Side-chain replacements in an antibody Fv against a DUF4160 protein

The target is a bacterial DUF4160 domain-containing protein.

Target sequence: MPTVLREGPYRFYWYSHEPGEPPHVHVDHGDHSAKFWLRPVALARNIGYSAQDLRRIRRIVEARQQDLLEAWHGYFGSERR

Starting Fv, with each chain numbered sequentially: VH: QVQLQESGPGLVKPSETLSLTCTVSGFSIRDVAWHWVRQAPGKGLEWLGVINYDGSTKYNTPFTSRLTISVDTSKNQFSLKLSSVTAADTAVYYCARLGYFRGSHWGQGTLVTVSS VL: EIVLTQSPDFQSVTPKEKVTITCRASQSVDSYLHWYQQKPDQSPKLLIKHASELQSGIPSRFSGSGSGTDFTLTINSLEAEDAATYYCQQNRGSVATFGQGTKLEIK

Modelled complex:
């Protein structure tokens, strides 16, 4: 599962096979995991993160949104071509 | 390779509308956000605004009443209109994708002169 | 509204010397601060991203540091081709703001 970026304690990644889903990113730290949509930024799934952690993660995803979108389309666009 | 190219008239009369188009190649315009930045002769870079993939816009405060940024996804283009121009709007205008993953991409810039 | 203030506005420097340019944000931008180089009649070129990450293809004599409100661009052993205007830029909150610029000239 390719890592897209690391910021703070968080690993941002996606699965290699995400056919038909809108742009998103998975976020792991320890036993905690979340999924965020990128268009717009919205929480899709949370496993274990506190509300405070989710606010911090959302701030990161919002600040990095355009880079994440560029990486997503570069990765999955290459597979579609 | 992502490439951006500004096009439009280089001379605009005072009180008229400055209109520019940015043509994007090598990347779909509908996937990310796109910016306009200008630079008056001998001056610094001034951010004008952004249009996002959903058509939403944000403008730098001094320009909110005069500036319109729009997108034409069928032509892979986005555009700038600045109304009621004066000599103070004389500048080099850049279209840009302000990204940091693979770097930022800028057009070559086009000088627009507002003759007074 | 985040304002970026650079220092100095202008500096005349000798080749091979170390140059330091600072950028101060009116409120925290975390690490979302970037540095651009612009030469006459050219588009800006990204040098440093996210405060300290060197952009691919940029010489290692360029470096960046800082977080929050205080940031620094350093050029170790200045080269003649480094004569340019340098801008800091932040993108916290999805808008862009540029500093006023720092012009470097070679003595």
């Amino acid at each position: 599962m390719p890592t897209v970026l690391r910021e703070g304690p968080y690993r941002f990644y996606w699965y290699s096979h995400e056919p038909g889903e809108p742009p998103h990113v998975h976020v792991d730290h320890g036993d905690h995991s979340a999924k965020f949509w990128l268009r717009p930024v919205a929480l899709a799934r949370n496993i274990g993160y506190s509300a405070q952690d989710l606010r911090r993660i959302r701030r990161i995803v919002e600040a990095r949104q355009q880079d994440l979108l560029e990486a997503w389309h570069g990765y999955f666009g290459s597979e579609r071509r | 390779q992502v490439q951006l190219q500004e096009s439009g008239p280089g001379l605009v009369k005072p009180s008229e509308t400055l209109s520019l188009t940015c043509t994007v190649s090598g990347f779909s315009i509908r996937d990310v956000a796109w910016h306009w930045v200008r630079q008056a002769p001998g001056k610094g870079l001034e951010w004008l605004g952004v249009i996002n993939y959903d058509g939403s816009t944000k403008y730098n405060t001094p320009f909110t009443s005069r500036l319109t940024i729009s997108v034409d996804t069928s032509k892979n283009q986005f555009s700038l209109k600045l109304s009621s121009v004066t000599a103070a709007d004389t500048a080099v205008y850049y279209c840009a994708r302000l990204g940091y993953f693979r770097g930022s991409h800028w057009g070559q810039g086009t000088l627009v002169t507002v003759s007074s | 509204e985040i304002v970026l203030t650079q220092s100095p506005d202008f500096q005349s420097v000798t080749p091979k010397e170390k140059v330091t340019i600072t950028c101060r944000a009116s409120q925290s931008v975390d690490s979302y601060l970037h540095w651009y180089q612009q030469k006459p009649d050219q588009s800006p070129k990204l040098l440093i991203k996210h405060a300290s990450e060197l952009q691919s293809g940029i010489p290692s004599r360029f470096s960046g540091s800082g977080s929050g409100t205080d940031f620094t661009l350093t050029i170790n052993s200045l080269e003649a081709e480094d004569a340019a205007t340098y801008y800091c830029q932040q993108n916290r909150g999805s808008v862009a703001t540029f500093g006023q610029g720092t012009k470097l000239e070679i003595k």

All structures and binding changes here come from a computational model of the interface, and none is measured.

Step 1. What does heavy-chain p.Arg97Ile do in CDR-H3?

Result: It is predicted to weaken binding. Arg97 forms a salt bridge with target Glu70, on a helix, and an uncharged isoleucine cannot make that pairing. Losing the charge is a plausible cause, although the variant's placement is too uncertain to show new contacts. The starting design remains the parent, the best design so far, on which the next replacement is made.

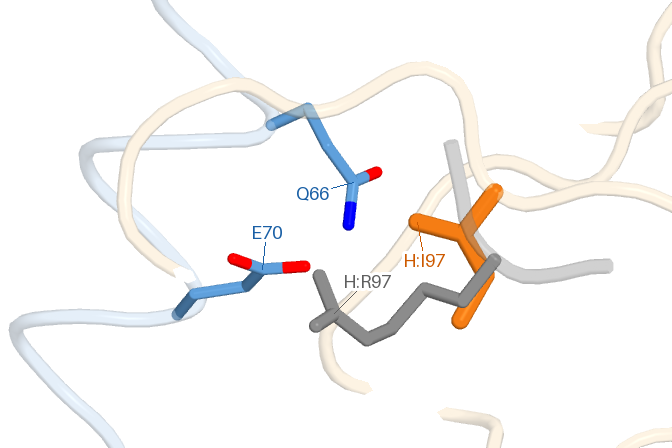
Heavy-chain p.Arg97Ile beside target Gln66 and Glu70, with the old side chain gray, the new one orange and target residues blue. In every panel, a dashed line is a polar contact in that particular model; the text follows the consensus of the predictions, so the two can differ.

Step 2. How does heavy-chain p.Phe101Leu, also in CDR-H3, compare with the parent?

Result: Computed binding goes up. Phe101 rests against target Asp67 and Ala71, with a backbone hydrogen bond to Asp67. Leucine keeps only the Asp67 packing but reaches target Leu5, on a strand. Elsewhere, heavy-chain Tyr53 gains packing against target Gln65, while hydrogen bonds from the heavy-chain Arg30 backbone to target Arg39 and from heavy-chain Asn52 to target Gln66 disappear. The hydrophobic contact between leucines may help outweigh these losses. This variant becomes the parent.

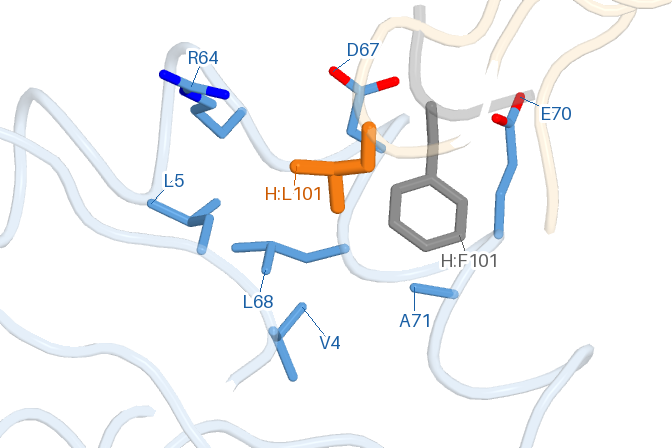
Heavy-chain p.Phe101Leu among target residues including Leu5, Asp67 and Ala71.

Step 3. What follows from heavy-chain p.Gly99Pro in the same loop?

Result: The replacement is predicted to impair binding severely and is dropped. Gly99 only grazes target Asp67 and Glu70, yet with proline the model finds no reliable arrangement of the complex. Proline restricts the backbone and adds bulk, so the loop may depend on glycine's flexibility or small size.

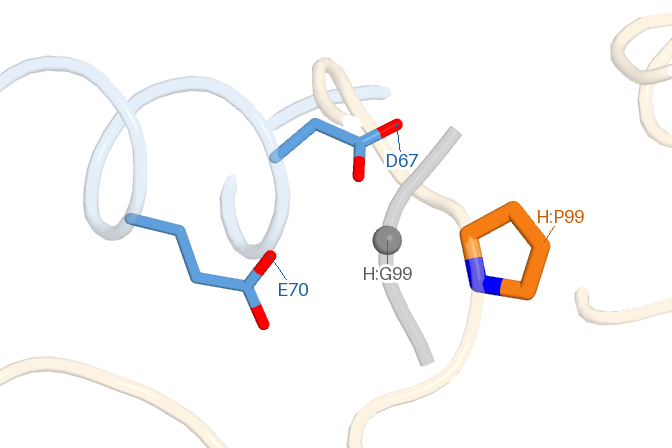
Heavy-chain p.Gly99Pro, laid onto the parent's pose, with target Asp67 and Glu70.

Step 4. What about its neighbor, with heavy-chain p.Leu98Arg?

Result: Computed binding goes down sharply, and leucine stays. Leu98 makes only marginal contact with target Asp67 and Glu70. Arginine might seem suited to those acids, but the variant cannot be placed with confidence. The contacts do not explain the loss; perhaps leucine supports the shape of CDR-H3.

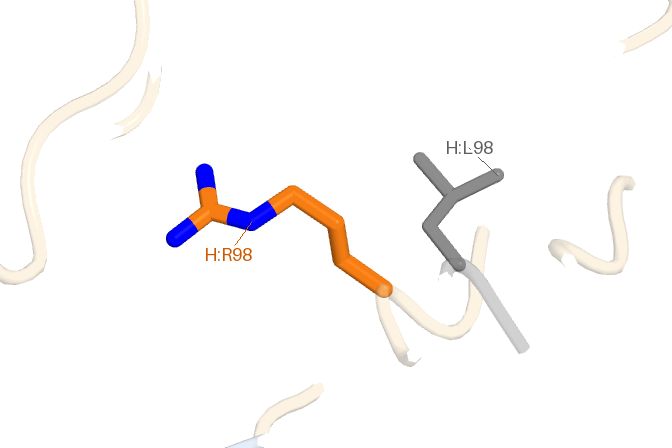
Heavy-chain p.Leu98Arg, with no target residue close enough to be drawn.

Step 5. How does heavy-chain p.Val32Tyr fare in CDR-H1?

Result: It is predicted to impair binding. Both residues lie against target Leu69, Glu70 and His73, but with tyrosine the antibody shifts. Heavy-chain Leu101 gains a backbone hydrogen bond to target Asp67 and contact with Ala71, and light-chain Asn91 bonds to the backbone of target Ala63. In exchange, heavy-chain Tyr53 loses its packing against target Gln65 and Leu69, as does heavy-chain Arg97 against target Glu70. The ring seems too large to fit without disturbing its neighbors. The parent keeps valine.

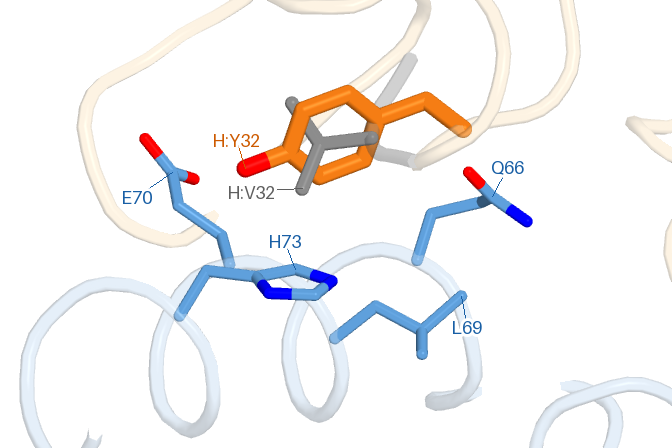
Heavy-chain p.Val32Tyr with target Gln66, Leu69, Glu70 and His73.

Step 6. What is the effect of heavy-chain p.Asp31Leu, also in CDR-H1?

Result: This replacement is predicted to strengthen binding. Asp31 forms a salt bridge with target Arg39 and touches His73. Leucine gives up the bridge and settles against target His73 and Glu79. Hydrogen bonds return from the heavy-chain Arg30 backbone to target Arg39, from heavy-chain Asn52 to target Gln66, and from heavy-chain Tyr53 to target Gln65, the last in place of packing. Together these changes may more than repay the lost charge pair. Leu31 joins Leu101 in the parent's heavy chain.

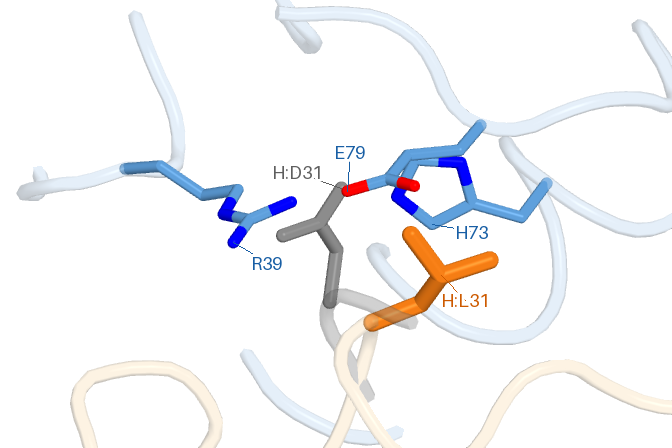
Heavy-chain p.Asp31Leu with target Arg39, His73 and Glu79.

Step 7. What happens with heavy-chain p.Asn52Lys in CDR-H2?

Result: Computed binding goes down steeply. Asn52 hydrogen-bonds to target Gln66, whereas lysine finds no lasting partner. Heavy-chain Tyr53 also loses its bond to target Gln65 and its packing against Leu69, and heavy-chain Leu31 parts from target Glu79. A short, neutral amide appears to fit where a long, charged side chain does not. The parent is unchanged.

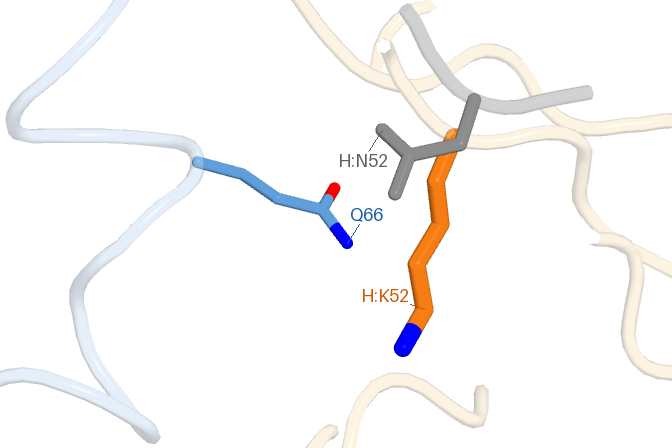
Heavy-chain p.Asn52Lys beside target Gln66.

Step 8. What does heavy-chain p.Phe27Leu do in CDR-H1?

Result: It is predicted to weaken binding and is not kept. The Phe27 ring lies against target Glu70 and His73, while leucine merely brushes Glu70. Leucine is still hydrophobic, but probably lacks the reach and broad face to cover both helix residues.

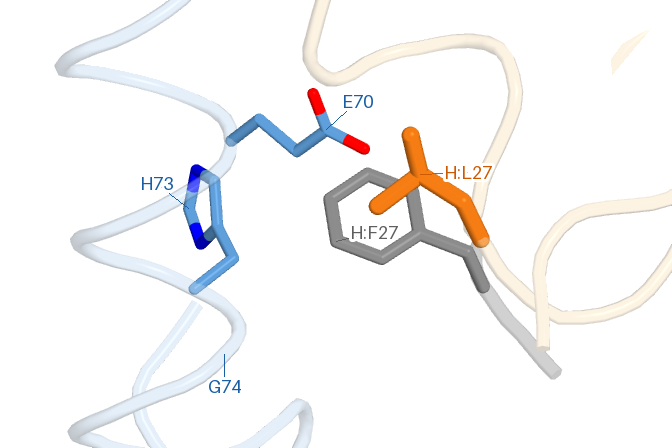
Heavy-chain p.Phe27Leu with target Glu70, His73 and Gly74.

Step 9. How does heavy-chain p.Gly99Tyr fare in CDR-H3?

Result: Computed binding goes down, so glycine stays. In this parent Gly99 scarcely meets target Asp67. Tyrosine adds packing against target Gln66 and Glu70, but heavy-chain Leu31 loses contact with target Glu79. Taken with the proline result, this suggests that a small, flexible residue matters more here than added contact.

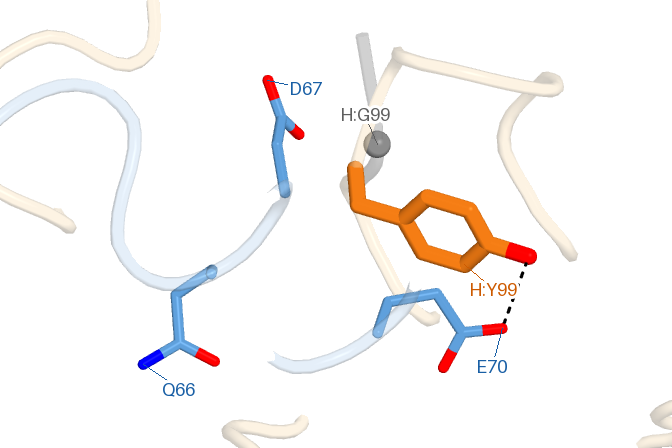
Heavy-chain p.Gly99Tyr with target Gln66, Asp67 and Glu70.

Step 10. What comes of heavy-chain p.Val32Thr in CDR-H1?

Result: The replacement is predicted to weaken binding greatly. Valine's packing against target Leu69 and Glu70 gives way to a hydrogen bond from threonine to the backbone of target Gln66. The side chains are similar in size and shape, so polarity is the likely problem: a hydroxyl replaces a methyl group beside a hydrophobic target residue. Valine is retained.

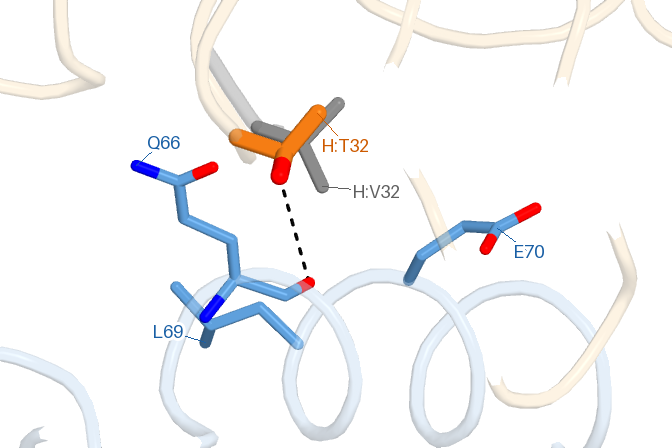
Heavy-chain p.Val32Thr with target Gln66, Leu69 and Glu70.

Step 11. And heavy-chain p.Val32Asp at the same position?

Result: Computed binding goes far down, and the parent stands. Valine's fit against target Leu69 and Glu70 is replaced by an arrangement too uncertain to interpret. If aspartate sat in the same place, it would put a negative charge beside a leucine and another acid. All the variants tried here are consistent with a preference for a compact, nonpolar side chain.

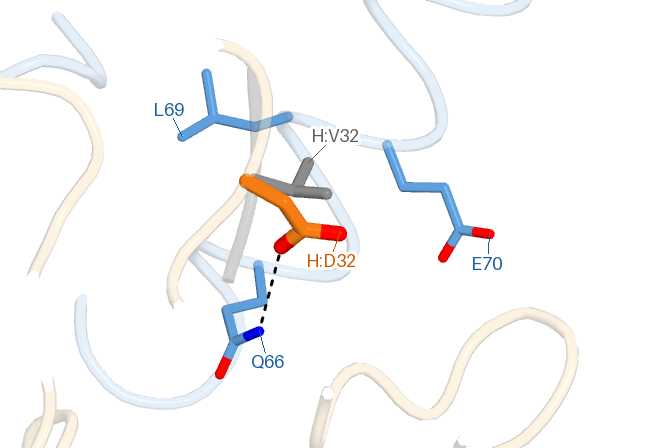
Heavy-chain p.Val32Asp with target Gln66, Leu69 and Glu70.

Step 12. What is the effect of light-chain p.Tyr32Leu in CDR-L1?

Result: It is predicted to impair binding heavily. Tyr32 hydrogen-bonds to target Glu7, on a strand, and rests against both Glu7 and the helix residue Ala63. Leucine touches target Ala63 and Arg64 but loses Glu7 altogether. Tyrosine's length and hydroxyl probably let it span helix and strand, and it stays in the parent.

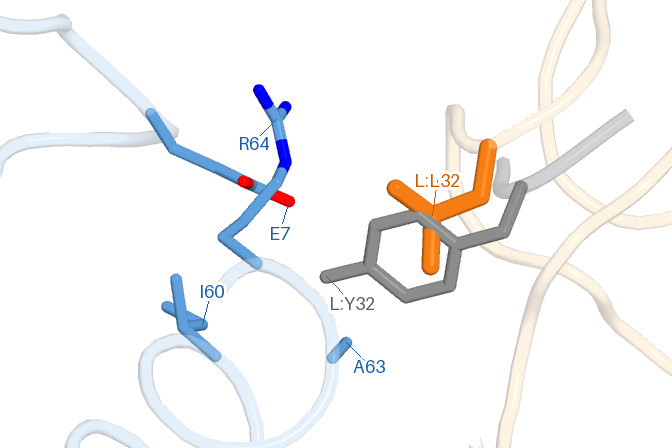
Light-chain p.Tyr32Leu with target Glu7, Ile60, Ala63 and Arg64.

Step 13. How does heavy-chain p.Arg97Asn in CDR-H3 compare with the parent?

Result: Computed binding goes down. Here Arg97 lies along target Glu70, forms a salt bridge with it and hydrogen-bonds to the backbone of target Gln66. Asparagine hardly reaches Glu70. The bond from heavy-chain Tyr53 to target Gln65 also goes, and target Arg59 loses both a salt bridge with light-chain Asp30 and a like-charge encounter with light-chain Arg92. Since neither a nonpolar nor a neutral polar replacement matches arginine, its length and charge probably matter. Arginine is kept.

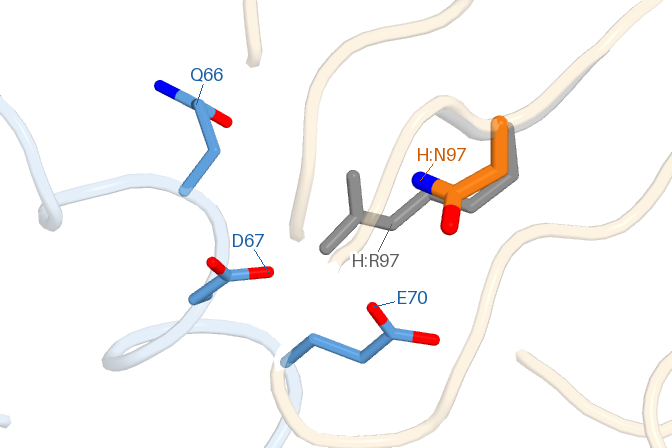
Heavy-chain p.Arg97Asn with target Gln66, Asp67 and Glu70.

Step 14. What does heavy-chain p.Ala33Asn do in CDR-H1?

Result: It is predicted to weaken binding by a wide margin and is set aside. Ala33 sits against target Gln66 and bonds to it through the backbone. Asparagine keeps these contacts and adds a side-chain hydrogen bond, but heavy-chain Asn52 loses its own bond to Gln66. The larger residue may crowd the site, though that exchange alone does not explain so large a loss.

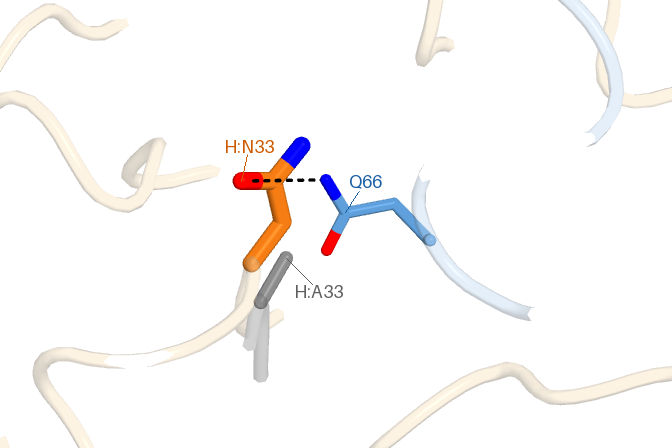
Heavy-chain p.Ala33Asn beside target Gln66.

Step 15. What happens with heavy-chain p.Phe27Ile in the same loop?

Result: This replacement is predicted to impair binding, so phenylalanine remains. Packing against target Glu70 and His73 shrinks to a faint contact with Glu70, just as with leucine. Differently branched aliphatic residues giving the same result points to the aromatic ring as the useful feature.

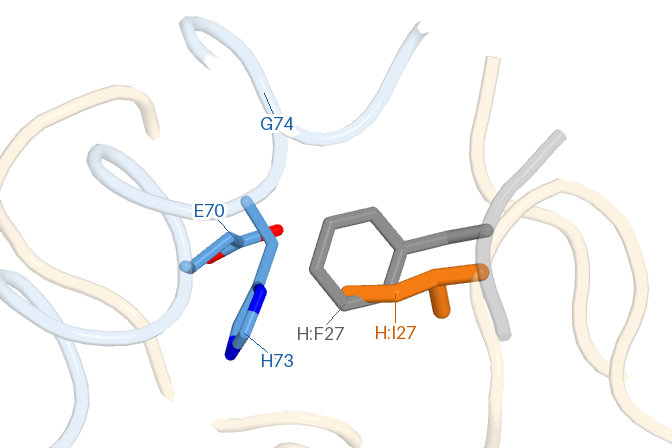
Heavy-chain p.Phe27Ile with target Glu70, His73 and Gly74.

Step 16. What comes of light-chain p.Ser94Leu in CDR-L3?

Result: It is predicted to improve binding. Ser94 has no consistent contact with the target, whereas leucine reaches target Gln66, which the heavy chain already holds. The larger nonpolar side chain probably helps by covering more of that glutamine without competing for its hydrogen bonds. The replacement is carried into the parent.

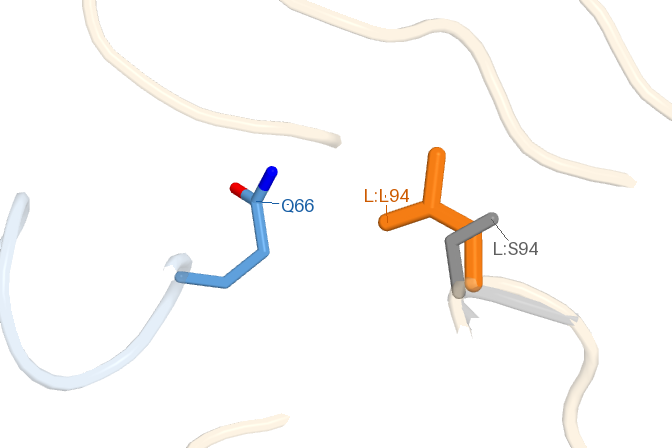
Light-chain p.Ser94Leu beside target Gln66.

Step 17. How does heavy-chain p.Tyr100Lys fare in CDR-H3?

Result: Computed binding goes down sharply, and tyrosine stays. Tyr100 makes a backbone hydrogen bond to target Asp67; with lysine, the model cannot settle on how the antibody sits. Lysine has the same backbone, so that bond does not explain the result. The ring may help hold the loop in position.

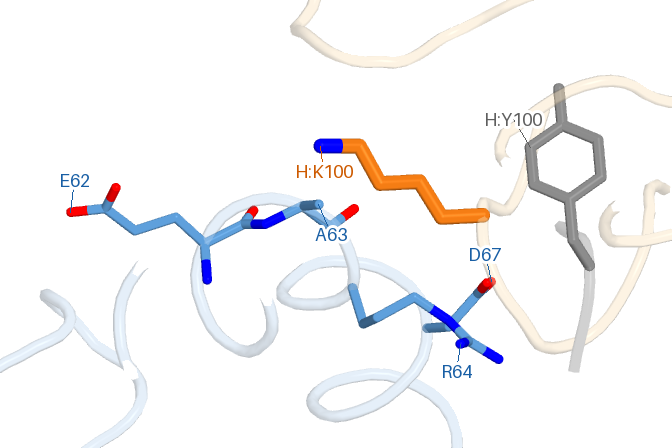
Heavy-chain p.Tyr100Lys, laid onto the parent's pose, with target Glu62, Ala63, Arg64 and Asp67.

The best design of the series is the one from step 16, combining heavy-chain p.Asp31Leu and p.Phe101Leu with light-chain p.Ser94Leu. Its computed binding is far above that of the start, and its interface is predicted with confidence.

Final Fv: VH: QVQLQESGPGLVKPSETLSLTCTVSGFSIRLVAWHWVRQAPGKGLEWLGVINYDGSTKYNTPFTSRLTISVDTSKNQFSLKLSSVTAADTAVYYCARLGYLRGSHWGQGTLVTVSS VL: EIVLTQSPDFQSVTPKEKVTITCRASQSVDSYLHWYQQKPDQSPKLLIKHASELQSGIPSRFSGSGSGTDFTLTINSLEAEDAATYYCQQNRGLVATFGQGTKLEIK

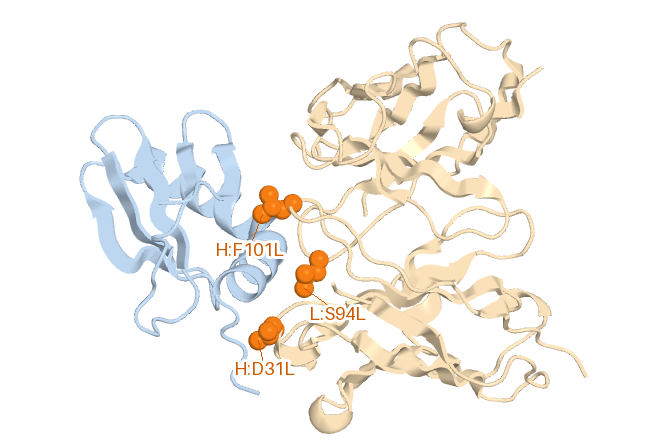
The whole final complex, with the target pale blue, the antibody pale orange and side chains that differ from the start as orange spheres.

What does this target want from a binder? The predictions favor a grip on the helical stretch from target Ala63 to His73, centered on Gln66, Asp67 and Glu70. Around target Gln66, they favor a small heavy-chain Ala33, a short amide at heavy-chain Asn52 and a nonpolar light-chain Leu94. The target's acids suit the long, positive heavy-chain Arg97, which pairs with both Asp67 and Glu70 in the final design.

For packing, the predictions favor an aromatic ring at heavy-chain position 27, a compact valine at 32 and leucines at 31 and 101. Tyrosines supply hydrogen bonds: light-chain Tyr32 to target Glu7, and heavy-chain Tyr100 through its backbone to target Asp67. Heavy-chain Tyr53 and light-chain His50 also bond to target Gln65 and Arg64 respectively, though no replacement tests them.

In the heavy chain, the predictions argue against polarity or bulk at 32, a larger residue such as asparagine at 33, loss of the charge at 97, replacement of Gly99, and long positive side chains at 52, 98 or 100, despite the target's acids. They also disfavor aliphatic substitutes for heavy-chain Phe27 or light-chain Tyr32. An added hydrogen bond or packing contact has to be weighed against the contacts it displaces.